An arginine on a short helical stretch, with other arginines and lysines close by, sets the character of this site on the DUF448 domain-containing protein from Pseudoclavibacter. All the structures and outcomes here are computational predictions, not experimental measurements.

The target sequence is: MSSVRTCVGCRSRSERSQLLRVVLRQGSLEVDISASLPGRGAWIHPTAECTKLAIERRAFLRAFKTGKVDTEALSRHASTLEQGERTAPTTRKG

The starting design, a helical minibinder of 86 residues, is: NELLKEVIELLNKLKELSPESYERAMKKIDELIKKAKSEEEILEKALIFLVIMIDKVEEAQAQGGQGQQQAEEEAERELEEIIESD

This is the structural model for those sequences.
């Protein structure tokens, strides 16, 4: 019984509870926080670093078998998580 | 052409990673060129194929090079599945 998935950014295997599911809808990524949206999904650590790695490696093109993927929504989500989780009680220029 | 720039970038990366895998990939892309309906189709499928090949070759090299030929064959099979789904 496997709940382990590979992060498409860093290629590390993690429990799915540590990963963010994304789906492709009309050429754009949609963040699937509850992992309940239908269709093919890809899994990624919810960090700016893994988002950048996935984009550089074009990992979503392989995952969704398409030549164009708009990744802006994922990048915005990753930035929001970084601000909300990493900067609570600390001060950081960003 | 943005797709062309990306394909060239990945071809260069693959050539640095494995000249053998690069030559094999170029042969496969030549086959794609002969059968494709448009430049955009060629570039899109070549881009996806190169992503797969680089991933597979990197995995094989992390294991000391074992299974590289099988990895290359798997990348080609994955491309054929994509072509058939068109």
């Amino acid at each position: 019984m496997s709940s382990v998935r590979t992060c498409v950014g860093c290629r590390s295997r993690s429990e799915r509870s540590q990963l963010l599911r994304v789906v492709l809808r009309q050429g754009s990524l949609e963040v699937d926080i509850s992992a309940s949206l239908p269709g093919r999904g890809a899994w990624i650590h919810p960090t700016a670093e893994c988002t950048k790695l996935a984009i550089e490696r074009r990992a979503f093109l392989r995952a969704f078998k398409t030549g164009k993927v708009d990744t802006e929504a994922l990048s915005r989500h990753a930035s929001t998580l970084e601000q909300g989780e990493r900067t609570a009680p600390t001060t950081r220029k960003g | 052409n943005e797709l062309l720039k990306e394909v060239i970038e990945l071809l260069n990366k693959l050539k640095e990673l494995s000249p053998e895998s690069y030559e094999r990939a170029m042969k496969k892309i030549d086959e794609l060129i002969k059968k494709a309906k448009s430049e955009e189709e060629i570039l899109e499928k070549a881009l996806i194929f190169l992503v797969i090949m680089i991933d597979k070759v990197e995995e094989a090299q992390a294991q000391g090079g074992q299974g590289q030929q099988q990895a290359e064959e798997e990348a080609e099979r994955e491309l054929e599945e994509i072509i058939e789904s068109d």

That arginine is the target's R62. It shares the helical part of the site with R57, A59 and L61, while R11 lies on a strand and R58, K65, T66, G67 and K68 lie in loops. Each trial alters the binder, and its computed outcome is compared with that of the reference, the best design up to that point.

What happens when the starting design takes E44A and I52T, both in helix 3? It ranks lower. E44 rests against the target's T66 and G67 and hydrogen bonds to the G67 backbone, whereas alanine only grazes G67. T52 still meets the target's R62, as isoleucine does, but the binder's I82 loses its contact with K65. The missing hydrogen bond is a plausible cause, though the two substitutions cannot be separated.

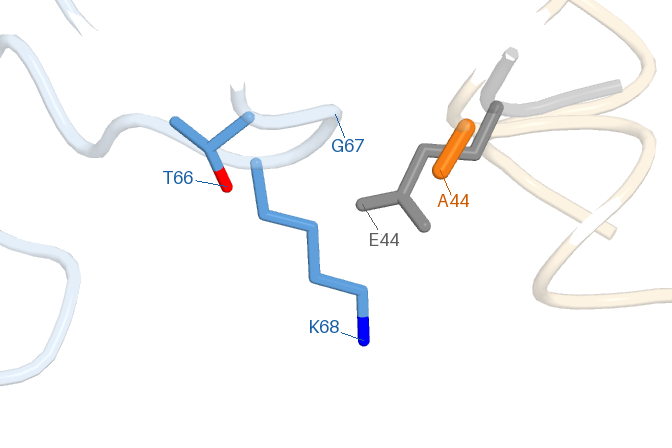
E44A beside the target's T66, G67 and K68, with the old side chain in gray, the new one in orange and target residues in blue. These views use one predicted model apiece and draw its polar contacts as dashes; a bond that most other predictions lack is treated as absent in the text.

How do two aromatic rings fare, E58F in helix 3 and E78Y in helix 4? Predicted affinity is far lower, and the binder cannot be placed reliably. Its E58 has no steady partner in the reference, but E78 forms a salt bridge with the target's R62, which neutral tyrosine cannot reproduce. Removing two negative charges may also weaken the general attraction to this basic surface.

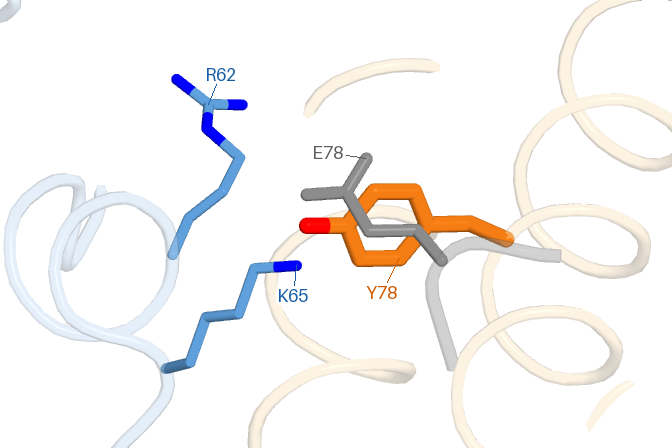
E78Y with the target's R62 and K65.

What about E6D in helix 1 together with I52R in helix 3? This is a much poorer predicted binder, with no dependable binding geometry. E6 pairs with the target's R58, and aspartate keeps the charge needed for that. I52 lies against the target's R62, so an arginine here would bring two positive charges together. Repulsion is the likelier explanation, although I52R is not tested alone.

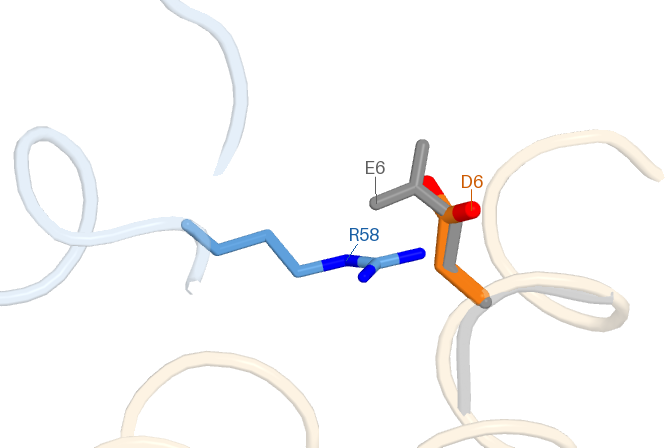
E6D near the target's R58, with the variant laid onto the earlier design's pose.

Does shortening an acid in helix 3, with E59D, make a difference? The ranking is essentially unchanged. E59 has no consistent contact in the reference, while D59 forms a salt bridge with the target's R11, and the binder's L3 settles against G67. Additional contacts evidently need not raise predicted affinity, and the starting design remains the reference.

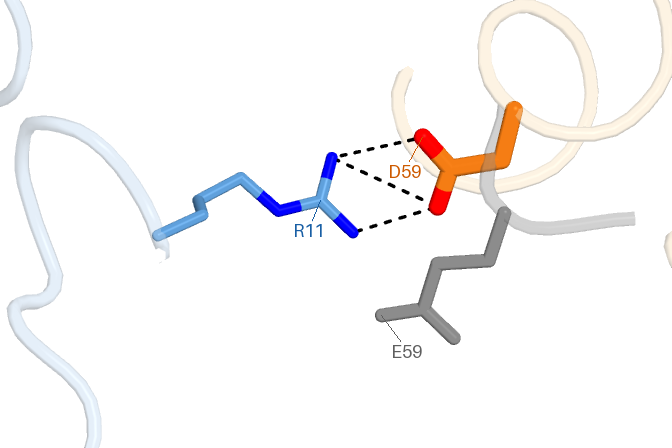
E59D with the target's R11.

What does L47S do in helix 3? The predicted effect is strongly negative, and no trustworthy complex emerges. L47 sits against the target's L61, a nonpolar spot among many charges. Serine is small and polar and covers little of a leucine, so this particular design may depend on that hydrophobic contact.

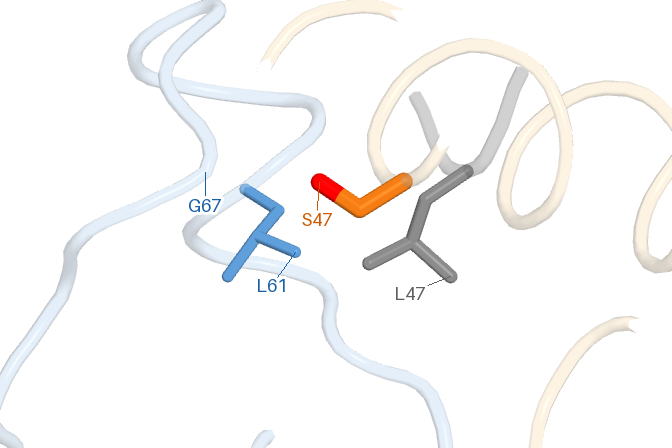
L47S with the target's L61 and G67.

How does the binder respond to E44D, which trims one methylene group from a helix 3 side chain? It is predicted to bind far worse, and its placement becomes uncertain. The charge is preserved, but E44 lies along the target's T66 and G67 and reaches the G67 backbone. Aspartate may be too short to do the same, which suggests that geometry matters here as well as charge.

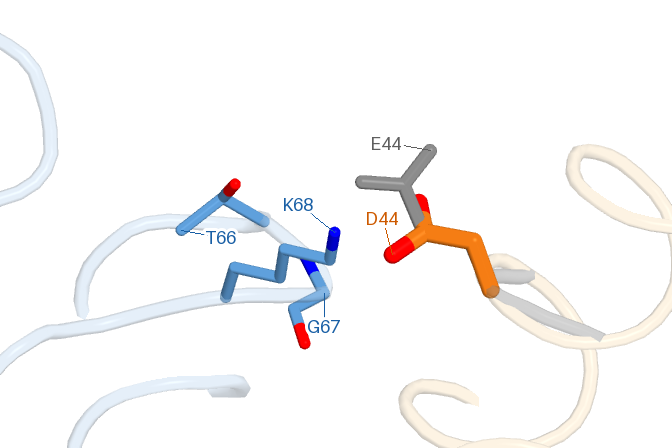
E44D near the target's T66, G67 and K68, with the variant laid onto the earlier design's pose.

What follows from reversing two charges, with E9R in helix 1 and E44R in helix 3? The variant ranks far lower and finds no convincing position on the target. E9 normally forms a salt bridge with the target's R58, which arginine would repel. At position 44, arginine cannot accept the backbone hydrogen bond from G67 and adds positive charge near the target's K68. Either could be responsible.

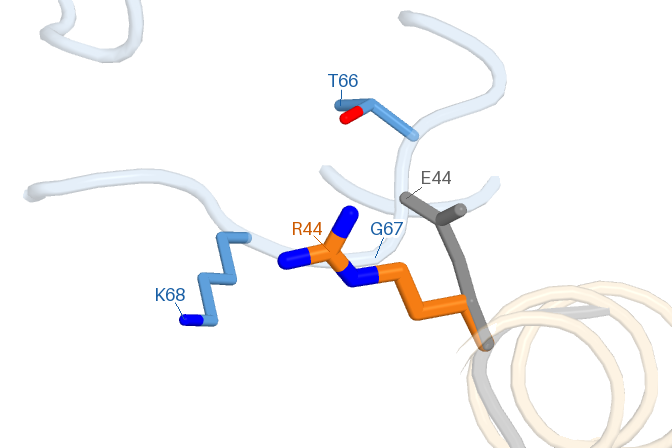
E44R near the target's T66, G67 and K68, with the variant laid onto the earlier design's pose.

Consider E78D and E81Q in helix 4: how do they compare with the reference? Predicted affinity is much lower, with no reliable model of the complex. The shorter D78 might fail to reach the target's R62, the salt-bridge partner of E78. E81 has no steady contact, though glutamine does remove a negative charge. Both replacements of E78 accompany large losses, but each has a companion substitution that could share the blame.

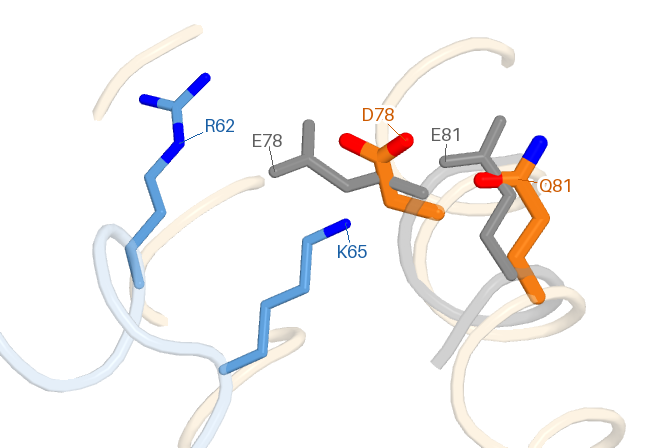
E78D and E81Q near the target's R62 and K65, with the variant laid onto the earlier design's pose.

What is the effect of D86Q, in the loop that ends the binder? The predicted effect is positive. D86 has no lasting contact, whereas Q86 hydrogen bonds to the backbone of the target's K65. Glutamine is longer, and its amide can donate as well as accept a hydrogen bond, which probably outweighs the loss of a negative charge. The design with D86Q becomes the reference.

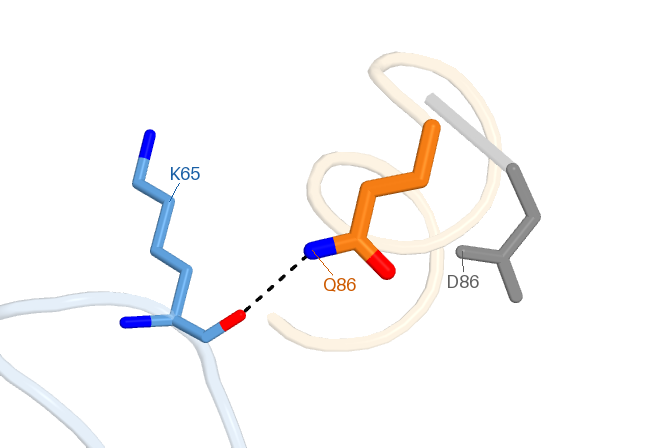
D86Q with the target's K65.

How does this reference take L3E in helix 1 with D55R in helix 3? The result is a far poorer predicted binder that cannot be positioned with confidence. L3 only brushes the target's G67, but D55 forms salt bridges with R57 and R62. Arginine would turn that attraction into repulsion and crowd the space, making D55R the stronger suspect of the pair.

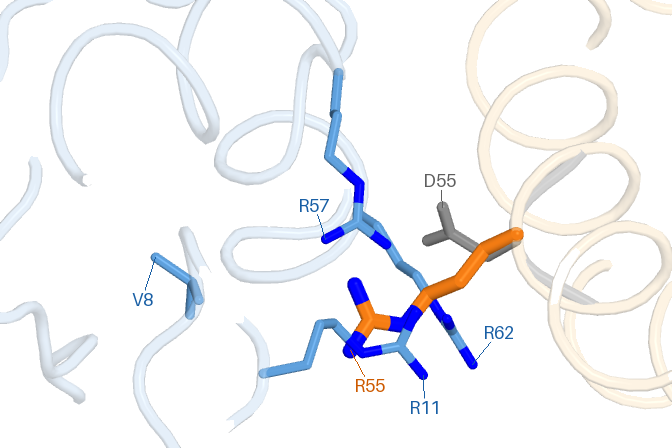
D55R near the target's V8, R11, R57 and R62, with the variant laid onto the earlier design's pose.

What happens with V51Y, in the middle of helix 3? It ranks much lower, and the modelled binding mode is no longer reliable. V51 fits against the target's R58, whose side chain offers a nonpolar stem beneath its charged tip. A tyrosine ring is far larger than valine and may keep the helix from sitting close to the target.

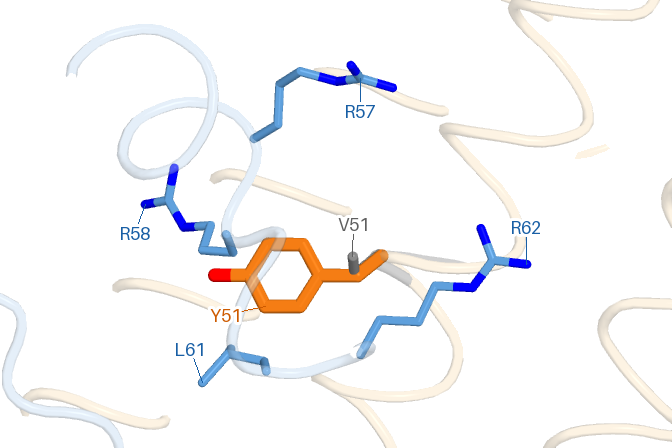
V51Y near the target's R57, R58, L61 and R62, with the variant laid onto the earlier design's pose.

And if helix 4 exchanges one isomer for another, with I82L? The design is predicted to bind worse. Leucine leans on the target's K65 just as isoleucine does, but the hydrogen bond from the binder's Q86 to the K65 backbone disappears. The different branching may shift the end of the chain, so a substitution can keep its own contact while disturbing a neighbour's.

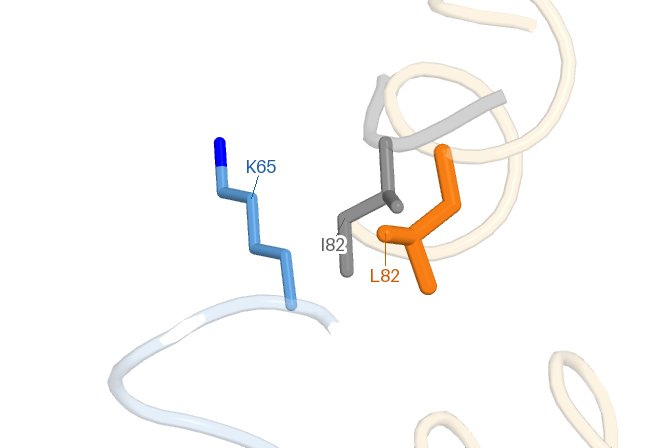
I82L with the target's K65.

What comes of combining E6D in helix 1 with E59D in helix 3? Predicted affinity is higher, and both substitutions enter the reference. D6 retains the salt bridge to the target's R58. D59 retains one to R11, which E59 also makes in the design carrying Q86. The only new contact puts the binder's K13 near the like-charged R57, so the contacts do not explain the gain. E59D alone changed little in an earlier background, which hints at a role for E6D without establishing it.

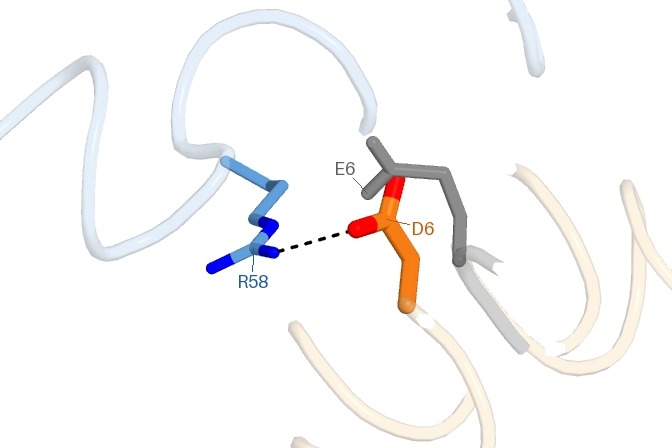
E6D with the target's R58.

What does D55M, in helix 3, do on its own? The predicted effect is sharply negative, leaving no credible pose. D55 nestles against the target's R11, makes a backbone hydrogen bond with it, and forms salt bridges with R57 and R62. Methionine has no charge to offer these arginines. Because this substitution stands alone, it is good evidence that the modelled interface relies on an acid here.

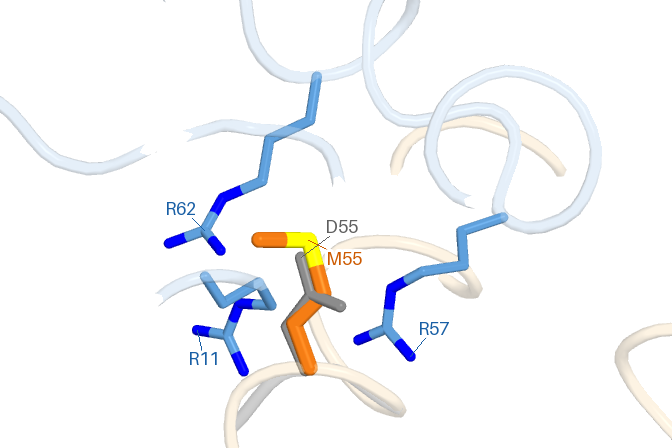
D55M near the target's R11, R57 and R62, with the variant laid onto the earlier design's pose.

How does L3M in helix 1 fare alongside L47S in helix 3? This is a better predicted binder, and it becomes the reference with both substitutions. Where L3 skims the target's G67, the longer M3 lies against G67 and K68. S47 has only a light touch on L61 and G67, but the binder's I48 moves from G67 onto L61 and K65, and E44 regains its hydrogen bond to the G67 backbone.

L47S alone ranked far lower in the starting design, so its effect appears to depend on context. I48 may now be covering L61 in place of the leucine. M3 cannot take sole credit, since D6, D59 and Q86 have also arrived in the meantime.

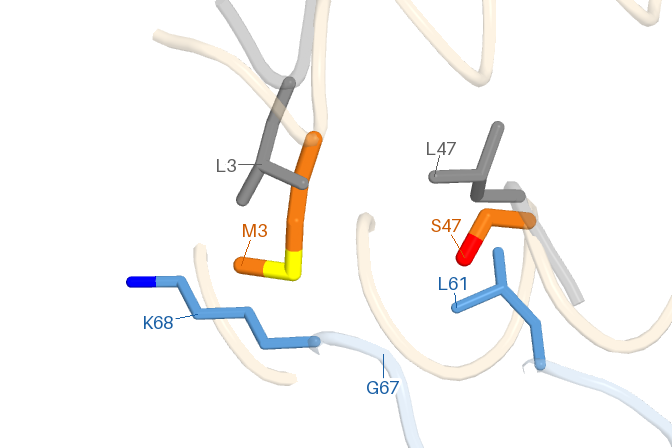
L3M and L47S with the target's L61, G67 and K68.

What if two acids trade lengths, with E9D in helix 1 and D55E in helix 3? The variant ranks about level, and the reference is kept. D9 holds the salt bridge to the target's R58 and also packs against it, while E55 preserves the contacts of D55 with R11, R57 and R62. The binder's K13 shifts from R57 toward R58 and hydrogen bonds to the backbone of the target's E56, and the binder's E40 loses a salt bridge with K68. In this combination, either length of acid seems to serve.

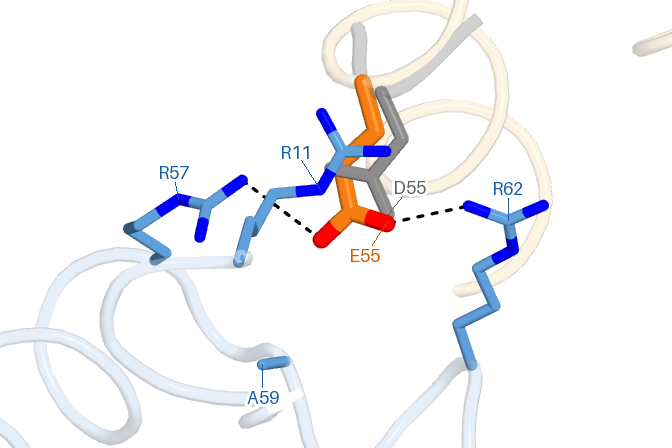
D55E with the target's R11, R57, A59 and R62.

Suppose the acid moves one turn along helix 3, with V51E and D55V: what then? The design is predicted to bind much worse, and it adopts a different pose. V51 packs against the target's R58 and R62, whereas E51 forms salt bridges with them and touches L61. V55 gives up the aspartate's links to R11, R57 and R62 and rests on L61 and K65. The net charge is unchanged, so its position appears to matter.

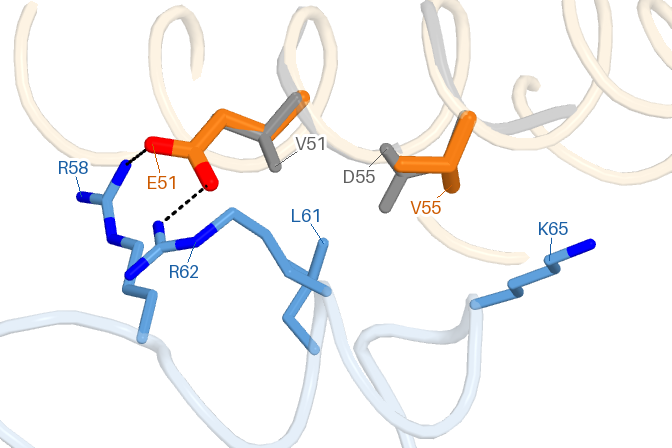
V51E and D55V with the target's R58, L61, R62 and K65, with the old binder laid onto the new pose.

The best design overall carries L3M, E6D, L47S, E59D and D86Q. It ranks far higher than the starting design, and its interface is predicted with confidence.

Its sequence is: NEMLKDVIELLNKLKELSPESYERAMKKIDELIKKAKSEEEILEKASIFLVIMIDKVEDAQAQGGQGQQQAEEEAERELEEIIESQ

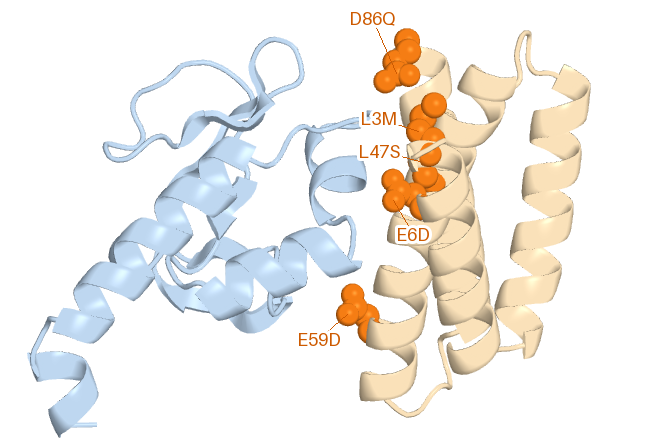
The whole final complex, with the target in pale blue, the binder in pale orange and the side chains that differ from the start as orange spheres.

What, then, does this target want from a binder? The predictions favor well-placed acids facing its arginines. The clearest case is binder position 55, where aspartate or glutamate engages R11, R57 and R62. Around it, acids at 6 and 9 meet the target's R58, and the binder's E58, D59 and E78 meet R57, R11 and R62 respectively.

Between the charges, the predictions favor compact nonpolar side chains: V51 and I52 against the arginines, I48 on L61, K65 and T66, and isoleucine over leucine at 82. Along the target's loop from K65 to K68, they favor side chains that reach the backbone, glutamate at 44 and glutamine at 86, with E40 and M3 meeting K68. Serine at 47 is supported only together with the other retained substitutions.

The predictions argue against removing the acid at 55, shortening E44 or placing a large ring at 51. Less firmly, because those substitutions come in pairs, they also argue against replacing E78 or putting arginine at 9, 44, 52 or 55, where it would face an already positive surface.